# Mutating a minibinder against the kinase CtkA

The target was the serine/threonine-protein kinase CtkA from Bacillota.

Target sequence: MIDFTGCKVLVNSYEGADFKRKIIYDGDVYMLKFGQKLESDEHKPLQASYTSTPVSEYLGSHIYALAGLPTQHTVMGTYDGRSVVACRDFIESRPDAENVTLVEFKKLENSFLGSSTAGGRTPILGNLLGIFSEHDSLEGIREAAEERYWQMFAVDSLIGNFDRHAGNWGYILDKGRNEIIDLAPIYDCGSSLYPALNEAAMADFIKDRDSLVKRVLDFPRAALRIGKNKVAYHEFLLSDVGAKARAVLGGIMRELDFAAIHRLIEDTPCISDVRREFYSQLIDVRREAILEPAYELYREERRHEKAIESPVSLKEEAKNAKEASKAMEQTAPPAERERDGNR

Starting binder sequence: SEERKEKIRRALNHMTVMIILIEYMPKVKLGVRIFISFAKRLLGPENLDIIKKYAKKIAELLEKKEKASGEEKKKIEKEIKEAQKEFGKELS

The predicted pose of the binder on its target:
């Protein structure tokens, strides 16, 4: 495990309760994110520790990478004896770093709505889809931008991210051309894998799998609204309005290697056996309760579509029409118009 | 036969998860449809009659449970667990 103590410090900052430190390590700029140990007594009355926030960022980002998505590089380590996650700056690491910047989705939302407050912090589905289809800055990448959002939704449904708000993804802007030139890599996974749970609670869930199933279906909700309400991951992924998200999830599920996710958890340094076992069970339960039902529904929908369009199905319709013609009664039963969803 | 035992365990686990999912999203018909599709794919079409038999039994019990309270609800929950056990035995 890497000790970042003694690395050159560029900037110290606070975002909410989190202290952050920008450093140079091995020639690259990293942001160190610290767990909130004893400040938790003042910050979160019911949470015992926030030391799991660095682990959540680490595991969340590496699970995104295992899902095949471009993702900010993260490394577990220590600084002055405290656990940290080092998040590599993906702008500064670019060969064209001086010519580009990150543009968060929130900025596009603000310009599209003509108001910094109309959309709120958590995206509303209608506005989100309108921005992907119509925002001038996304010309040439509209389909990729929307697909990336549903990819994030799918992976966030696995890791239980509760804070993928409009500032937590974005795009690479070429400053000289004032043009978006790429999707940003995935970043900000720290609100994943139940970072507020203490190890006593984790042990209780390990002992009672049904209680863990209930927990994952109860919390968290996605950072996506229909009307005023955030959607539950399982409800949205099984809904008609969630059909595109379900299809994108299907693509991810086809390729995702869950054994590799379990090996990642097993190999994660400096976490307790209880925490390691909890994360392994959590991934299995979220997979089984949220992703697999949606994937199975997607597969069922695909089989139905293929049956309608299959050459065998067309052969059957041609055969039925031919047999109706052979019956050759002027009042012979009309060839039925076979359409899915028609009686 | 270790492969078949594992498939039966996975089918039973999926049934349990679906029973709980229906409590959080009370769409019994959708949940049962998803379960039948999953179990058929996992266990093969030769088990479809057994799968549908127990899916129907569980669906009826879940609909009764939705209307029940107190001791009646607990009795139905016990019947659901017994049906799950019978499903596993019949697949064996």
């Amino acid at each position: 495990m890497i000790d970042f103590t003694g690395c050159k410090v560029l900037v110290n900052s606070y975002e909410g309760a989190d202290f952050k430190r920008k450093i140079i390590y091995d020639g690259d700029v990293y942001m160190l994110k610290f767990g909130q140990k004893l400040e938790s007594d003042e910050h979160k009355p019911l949470q015992a520790s926030y030391t799991s926030t660095p682990v959540s960022e680490y595991l969340g980002s590496h699970i995104y990478a295992l899902a095949g998505l471009p993702t900010q590089h993260t490394v577990m380590g220590t600084y002055d004896g405290r656990s940290v996650v080092a998040c590599r700056d993906f702008i500064e690491s670019r060969p064209d770093a001086e010519n580009v910047t990150l543009v968060e989705f929130k900025k596009l939302e603000n310009s599209f709505l003509g108001s910094s407050t109309a959309g709120g912090r958590t995206p509303i589905l209608g506005n989100l889809l309108g921005i992907f289809s119509e925002h001038d800055s996304l010309e040439g990448i509209r389909e990729a931008a929307e697909e990336r959002y549903w990819q994030m939704f799918a992976v966030d449904s696995l890791i239980g991210n509760f804070d993928r708000h409009a500032g937590n993804w974005g795009y690479i802007l070429d400053k000289g051309r004032n043009e978006i030139i790429d999707l940003a890599p995935i970043y900000d996974c720290g609100s994943s894998l139940y970072p507020a749970l203490n190890e006593a609670a984790m042990a209780d869930f390990i002992k009672d799998r049904d209680s863990l199933v209930k927990r994952v279906l109860d919390f968290p909700r996605a950072a996506l609204r229909i009307g005023k309400n955030k959607v539950a991951y399982h409800e949205f992924l099984l809904s008609d309005v969630g059909a595109k998200a379900r299809a994108v999830l299907g693509g991810i599920m086809r390729e995702l290697d869950f054994a590799a996710i379990h090996r990642l958890i097993e190999d994660t340094p400096c976490i307790s056996d209880v925490r390691r076992e909890f994360y392994s069970q959590l991934i299995d339960v979220r997979r089984e309760a949220i992703l697999e039902p949606a994937y199975e529904l997607y597969r069922e929908e695909r089989r139905h579509e293929k049956a309608i369009e299959s050459p065998v199905s067309l052969k059957e319709e041609a055969k039925n029409a031919k047999e109706a013609s052979k019956a050759m009664e002027q009042t012979a039963p009309p060839a039925e118009r076979e359409r899915d969803g028609n009686r | 036969s270790e492969e078949r035992k594992e498939k039966i365990r996975r089918a039973l686990n999926h049934m349990t998860v679906m029973i709980i999912l229906i409590e959080y999203m009370p769409k019994v018909k959708l949940g049962v449809r998803i379960f039948i599709s999953f179990a058929k794919r996992l266990l093969g079409p030769e088990n479809l009659d057994i799968i549908k038999k127990y899916a129907k039994k569980i669906a009826e019990l879940l609909e009764k449970k939705e209307k029940a309270s107190g001791e009646e609800k607990k009795k139905i929950e016990k019947e659901i667990k017994e049906a799950q056990k019978e499903f596993g035995k019949e697949l064996s």

All structures and binding changes described here were predicted by computation, not observed in experiments.

1. The first mutation put aspartate in place of binder Glu60, a helix 3 residue with no lasting target contact. The mutant was predicted to bind about as avidly as the parent sequence, which was retained. Aspartate also stayed clear of the target, probably explaining why the shorter acid mattered little.

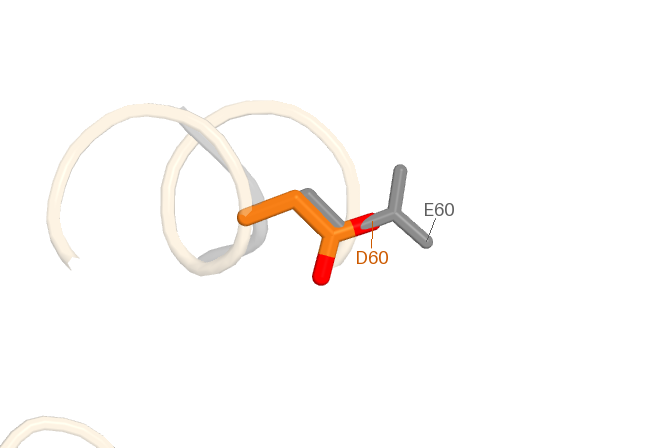
Aspartate (orange) in place of binder Glu60 (gray), with no target residue (blue in other close-ups) near enough to draw. Dashes in these pictures mark polar contacts in a single prediction; the discussion ignores those that don't recur across predictions.

2. Arginine went in place of Ser37, which hydrogen-bonded from binder helix 2 to target Glu296 and Arg303. Predicted binding was severely compromised, and the mutation was dropped. Arg37 made neither bond and sat near target Arg303, suggesting that charge repulsion had replaced a good polar fit.

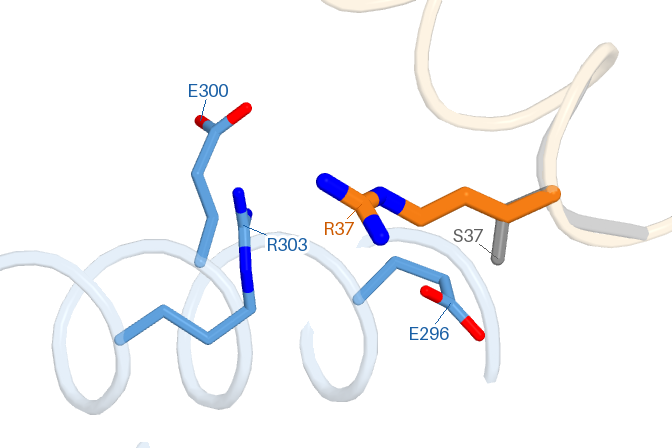
Arginine in place of binder Ser37, overlaid beside target Glu296, Glu300 and Arg303.

3. Arginine was tried in place of Leu30, which grazed target Leu238 and Leu297 from binder helix 2. In the model, this made the binder far less sticky, and the parent sequence stayed. No reliable bound arrangement emerged, perhaps because a charge is costly to bury between leucines.

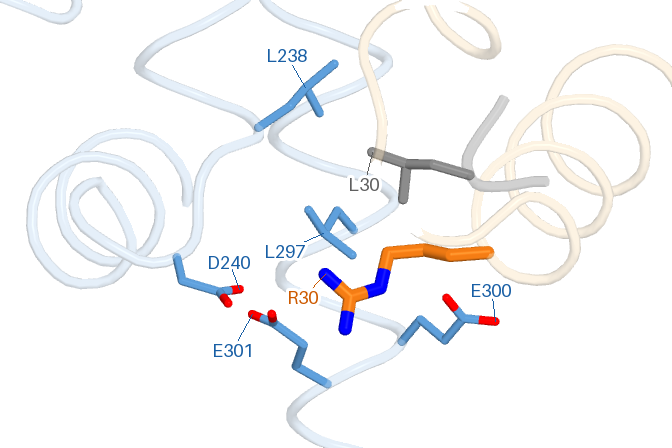
Arginine in place of binder Leu30, with target Leu238, Asp240, Leu297, Glu300 and Glu301.

4. This step put tyrosine in place of binder Phe38, a helix 2 residue that met target Glu296 through packing and a backbone hydrogen bond. The mutant was expected to bind less avidly and was set aside. Tyrosine lay against target Glu292 and Glu296 but lost the bond; accommodating its hydroxyl may have shifted the helix.

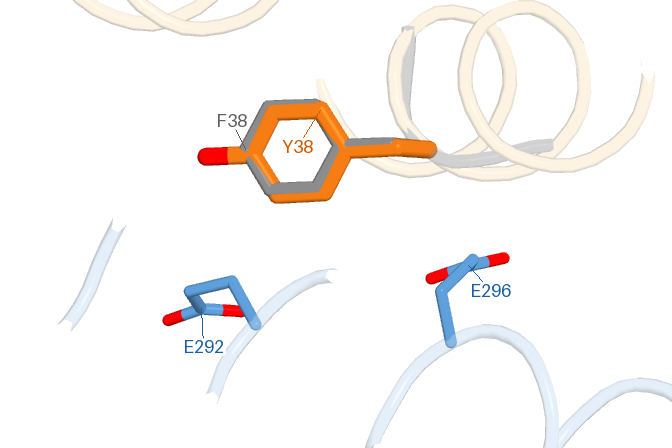
Tyrosine in place of binder Phe38, overlaid beside target Glu292 and Glu296.

5. The binder received alanine in place of Val17, valine in place of Glu23, methionine in place of Arg33 and proline in place of Ser37. On helix 1, Val17 had touched target Ala289, while Glu23 lacked a steady partner. On helix 2, Arg33 had paired with target Glu300, and Ser37 with Glu296 and Arg303. Computed binding suffered greatly, and none was kept. The complex could not be placed with confidence. Proline may have disrupted helix 2, but its effect was not isolated.

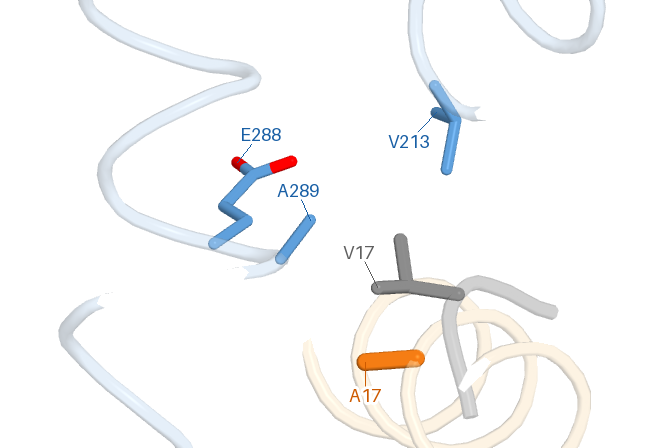
Alanine in place of binder Val17, overlaid on the parent pose with target Val213, Glu288 and Ala289.

6. Next came valine in place of binder Ile20, isoleucine in place of Met25, leucine in place of Arg33 and lysine in place of Ile34. Ile20, on helix 1, had contacted target Asp210, Val213 and Lys214, and the loop residue Met25 target Glu235 and Leu238. On helix 2, Arg33 had paired with target Glu300, and Ile34 had covered Pro293 and Glu296. The modelled binder became much less sticky, so all four were discarded. Its pose was uncertain, and lost packing or a lost salt bridge could each have contributed.

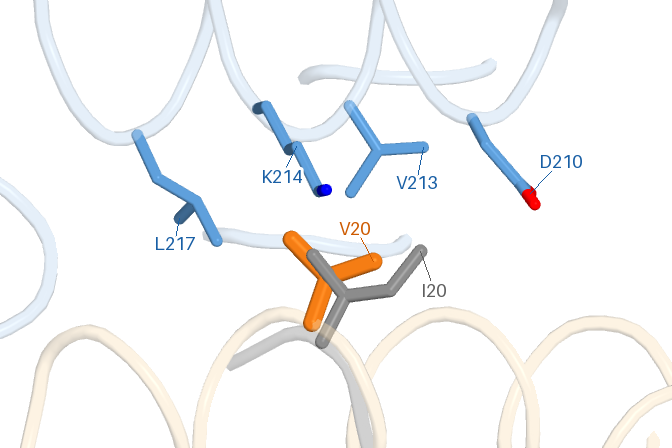
Valine in place of binder Ile20, with target Asp210, Val213, Lys214 and Leu217.

7. Glutamine went in place of Arg41 on binder helix 2, which formed a salt bridge with target Glu296 while lying against Arg299. The mutant was predicted to bind less avidly and was not kept. Glutamine hydrogen-bonded to target Arg299, but the bridge vanished, as did binder Phe38's backbone bond. Pairing with Glu296 apparently outweighed the nearby like charge.

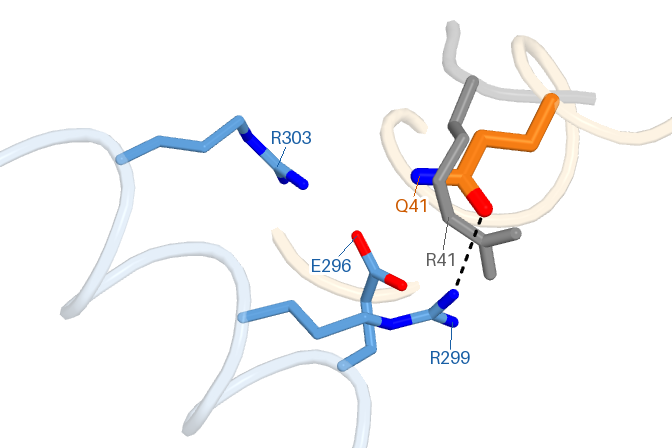
Glutamine in place of binder Arg41, with target Glu296, Arg299 and Arg303.

8. Tryptophan was tried in place of binder Ile20, which rested on target Asp210, Val213 and Lys214. Predicted binding was badly compromised, so isoleucine stayed. The ring traded target Asp210 for Leu217, which binder Leu21 no longer touched, suggesting that its bulk displaced a useful neighbour.

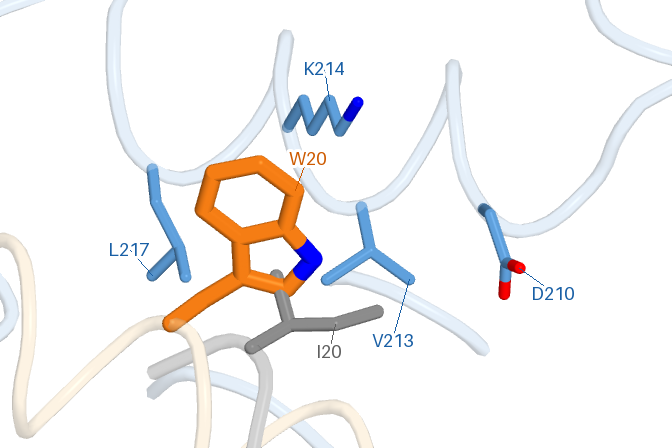
Tryptophan in place of binder Ile20, with target Asp210, Val213, Lys214 and Leu217.

9. Valine went in place of binder Leu30, the light contact with target Leu238 and Leu297. This rendered the modelled binder far less sticky and was dropped. Valine made no lasting contact, and binder Leu21 lost target Pro293. Together with step 3, this suggested that the position needed both nonpolar character and leucine's reach.

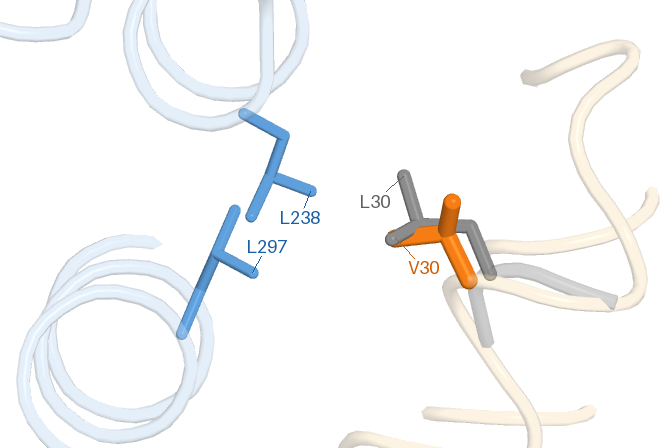
Valine in place of binder Leu30, with target Leu238 and Leu297.

10. This step put glutamate in place of binder Phe38, which leaned on target Glu296. The mutant was expected to bind far less avidly, and the parent sequence stood. No dependable pose emerged, though repulsion from target Glu292 and Glu296 was a plausible cause. As in step 4, a more polar side chain served less well than phenylalanine.

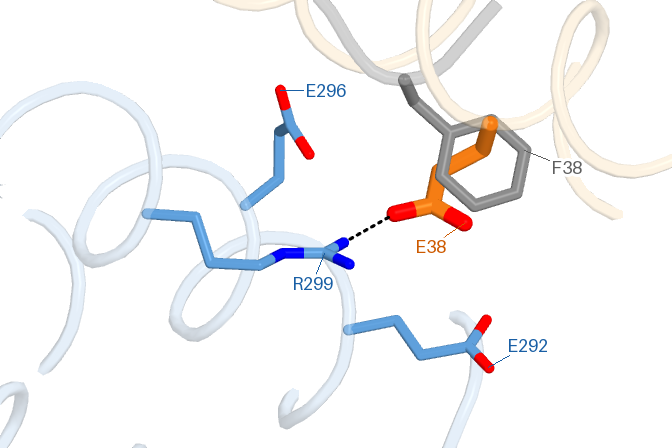
Glutamate in place of binder Phe38, with target Glu292, Glu296 and Arg299.

11. Phenylalanine was tried in place of Met18, which touched target Pro293 from binder helix 1. Computed binding improved, and the mutant became the parent sequence. Phe18 had no steady partner on the target, so the contacts did not explain the gain.

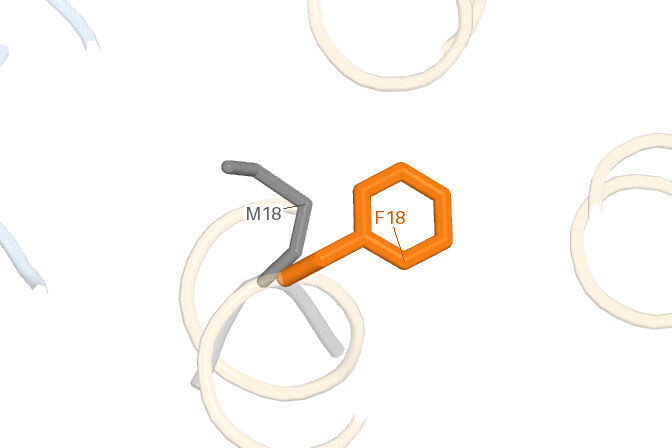
Phenylalanine in place of binder Met18, overlaid, with no target residue near enough to draw.

12. Tyrosine went in place of Pro26, a binder loop residue without lasting target contact. In the model, the binder became much less sticky, so proline was retained. The bound arrangement was uncertain; proline's rigidity may have held the turn between the two contacting helices.

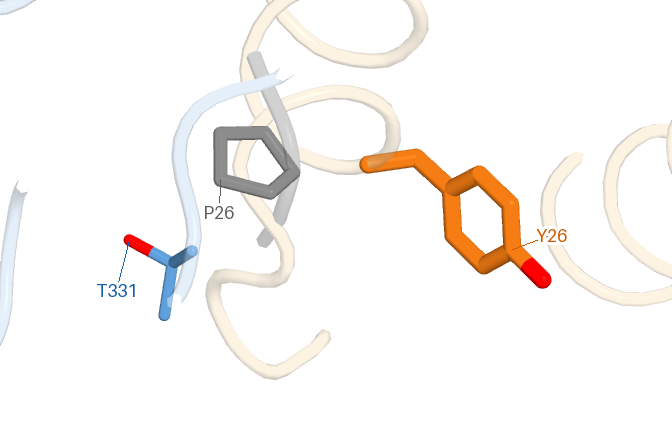
Tyrosine in place of binder Pro26, overlaid on the parent pose with target Thr331.

13. Arginine was tried in place of Tyr24 on binder helix 1, which lay against target Lys214, Leu217, Asp218 and His234. The mutant was predicted to bind more avidly and became the parent sequence. Arginine preserved the packing on target Lys214 and Leu217 and a backbone hydrogen bond to His234, while adding a salt bridge to Asp218. Its long stem probably stood in for the ring while its tip satisfied the acid.

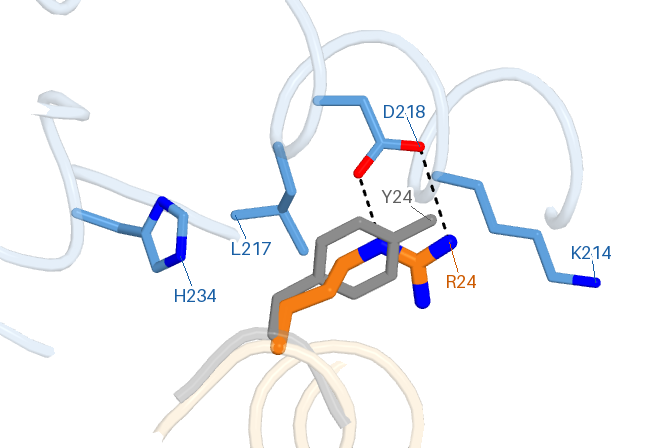
Arginine in place of binder Tyr24, overlaid beside target Lys214, Leu217, Asp218 and His234.

14. The binder received serine in place of Thr16, leucine in place of Gly31, aspartate in place of Glu60 and lysine in place of Glu82, on helices 1 to 4 respectively. Only Thr16 had reached the target, brushing Asp210. Predicted binding improved, and all four entered the parent sequence. Ser16 hydrogen-bonded to target Asp210, Leu31 grazed target Leu238, and the other two made no steady contact. Either new contact might have helped, but neighbouring contacts also shifted, and no mutation could be credited alone.

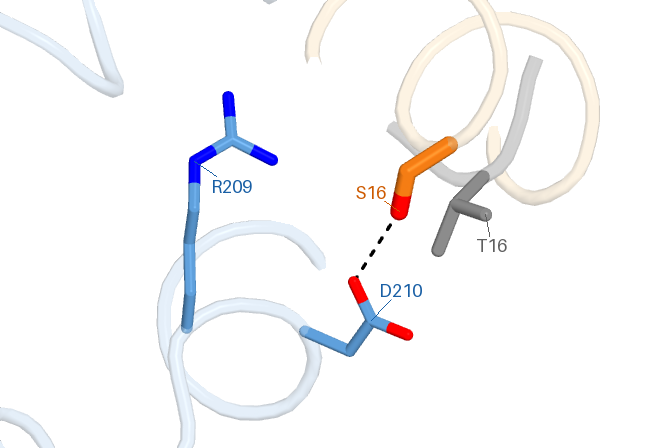
Serine in place of binder Thr16, with target Arg209 and Asp210.

15. Tyrosine went in place of binder Ser16, the hydrogen-bond partner of target Asp210. The modelled binder was about as sticky as before, and serine stayed. Tyrosine packed against target Asp210 and Val213, perhaps making up for the lost bond, which therefore seemed dispensable.

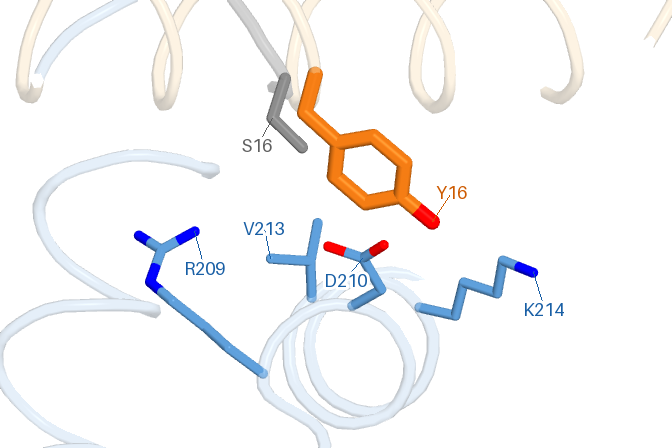
Tyrosine in place of binder Ser16, with target Arg209, Asp210, Val213 and Lys214.

16. This step put alanine in place of Arg10, arginine in place of His14 and isoleucine in place of Leu21 on binder helix 1, plus lysine in place of Arg33. Arg10 and His14 had both engaged target Glu292, Leu21 had touched target Leu217 and His234, and Arg33 had bridged to target Glu300. The mutant was expected to bind far less avidly and was discarded. Ala10 lost contact, although Arg14 paired with target Glu292. Ile21 exchanged target His234 for Ala289 and Pro293, and Lys33 scarcely reached target Glu300. Weaker charge pairing and shifted packing probably contributed, but could not be separated.

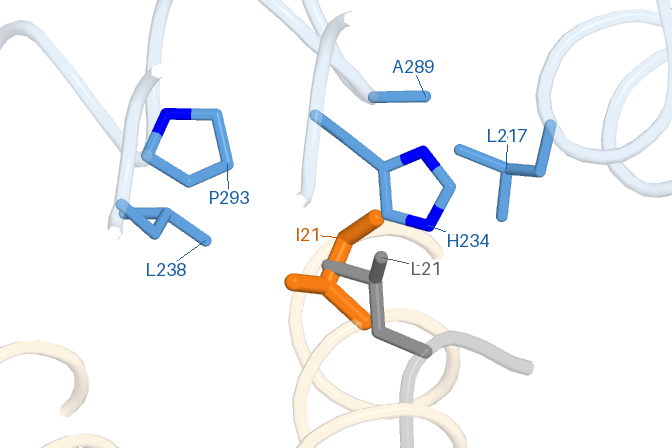
Isoleucine in place of binder Leu21, with target Leu217, His234, Leu238, Ala289 and Pro293.

The best design came from step 14 and was predicted to bind far better than the starting binder. It carried Ser16, Phe18, Arg24, Leu31, Asp60 and Lys82.

Final binder sequence: SEERKEKIRRALNHMSVFIILIERMPKVKLLVRIFISFAKRLLGPENLDIIKKYAKKIADLLEKKEKASGEEKKKIEKEIKKAQKEFGKELS

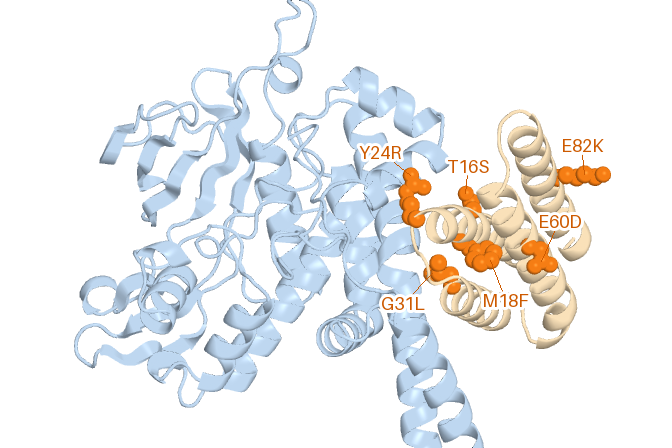
The final complex, with the target pale blue, the binder pale orange and side chains that differ from the start as orange spheres.

The predictions favored a binder that combined nonpolar packing with basic residues facing the target's acids. On binder helix 1, that meant aliphatic Val17, Ile20 and Leu21 around target Val213 and Leu217, and Arg24 reaching target Asp218. Phenylalanine was preferred at binder position 18 for unexplained reasons, while position 16 accepted serine or tyrosine. On helix 2, the favored set was Leu30 and Ile34 against target Leu297, with small polar Ser37, aromatic Phe38 and charged Arg41 around target Glu296. Binder Arg10 and Arg33 paired with target Glu292 and Glu300, though neither was mutated alone.

The binder changes that the predictions disfavored were extra bulk at position 20, tyrosine for the loop proline at 26, a shorter or charged residue at 30, arginine at 37, added polarity at 38 and loss of the positive charge at 41.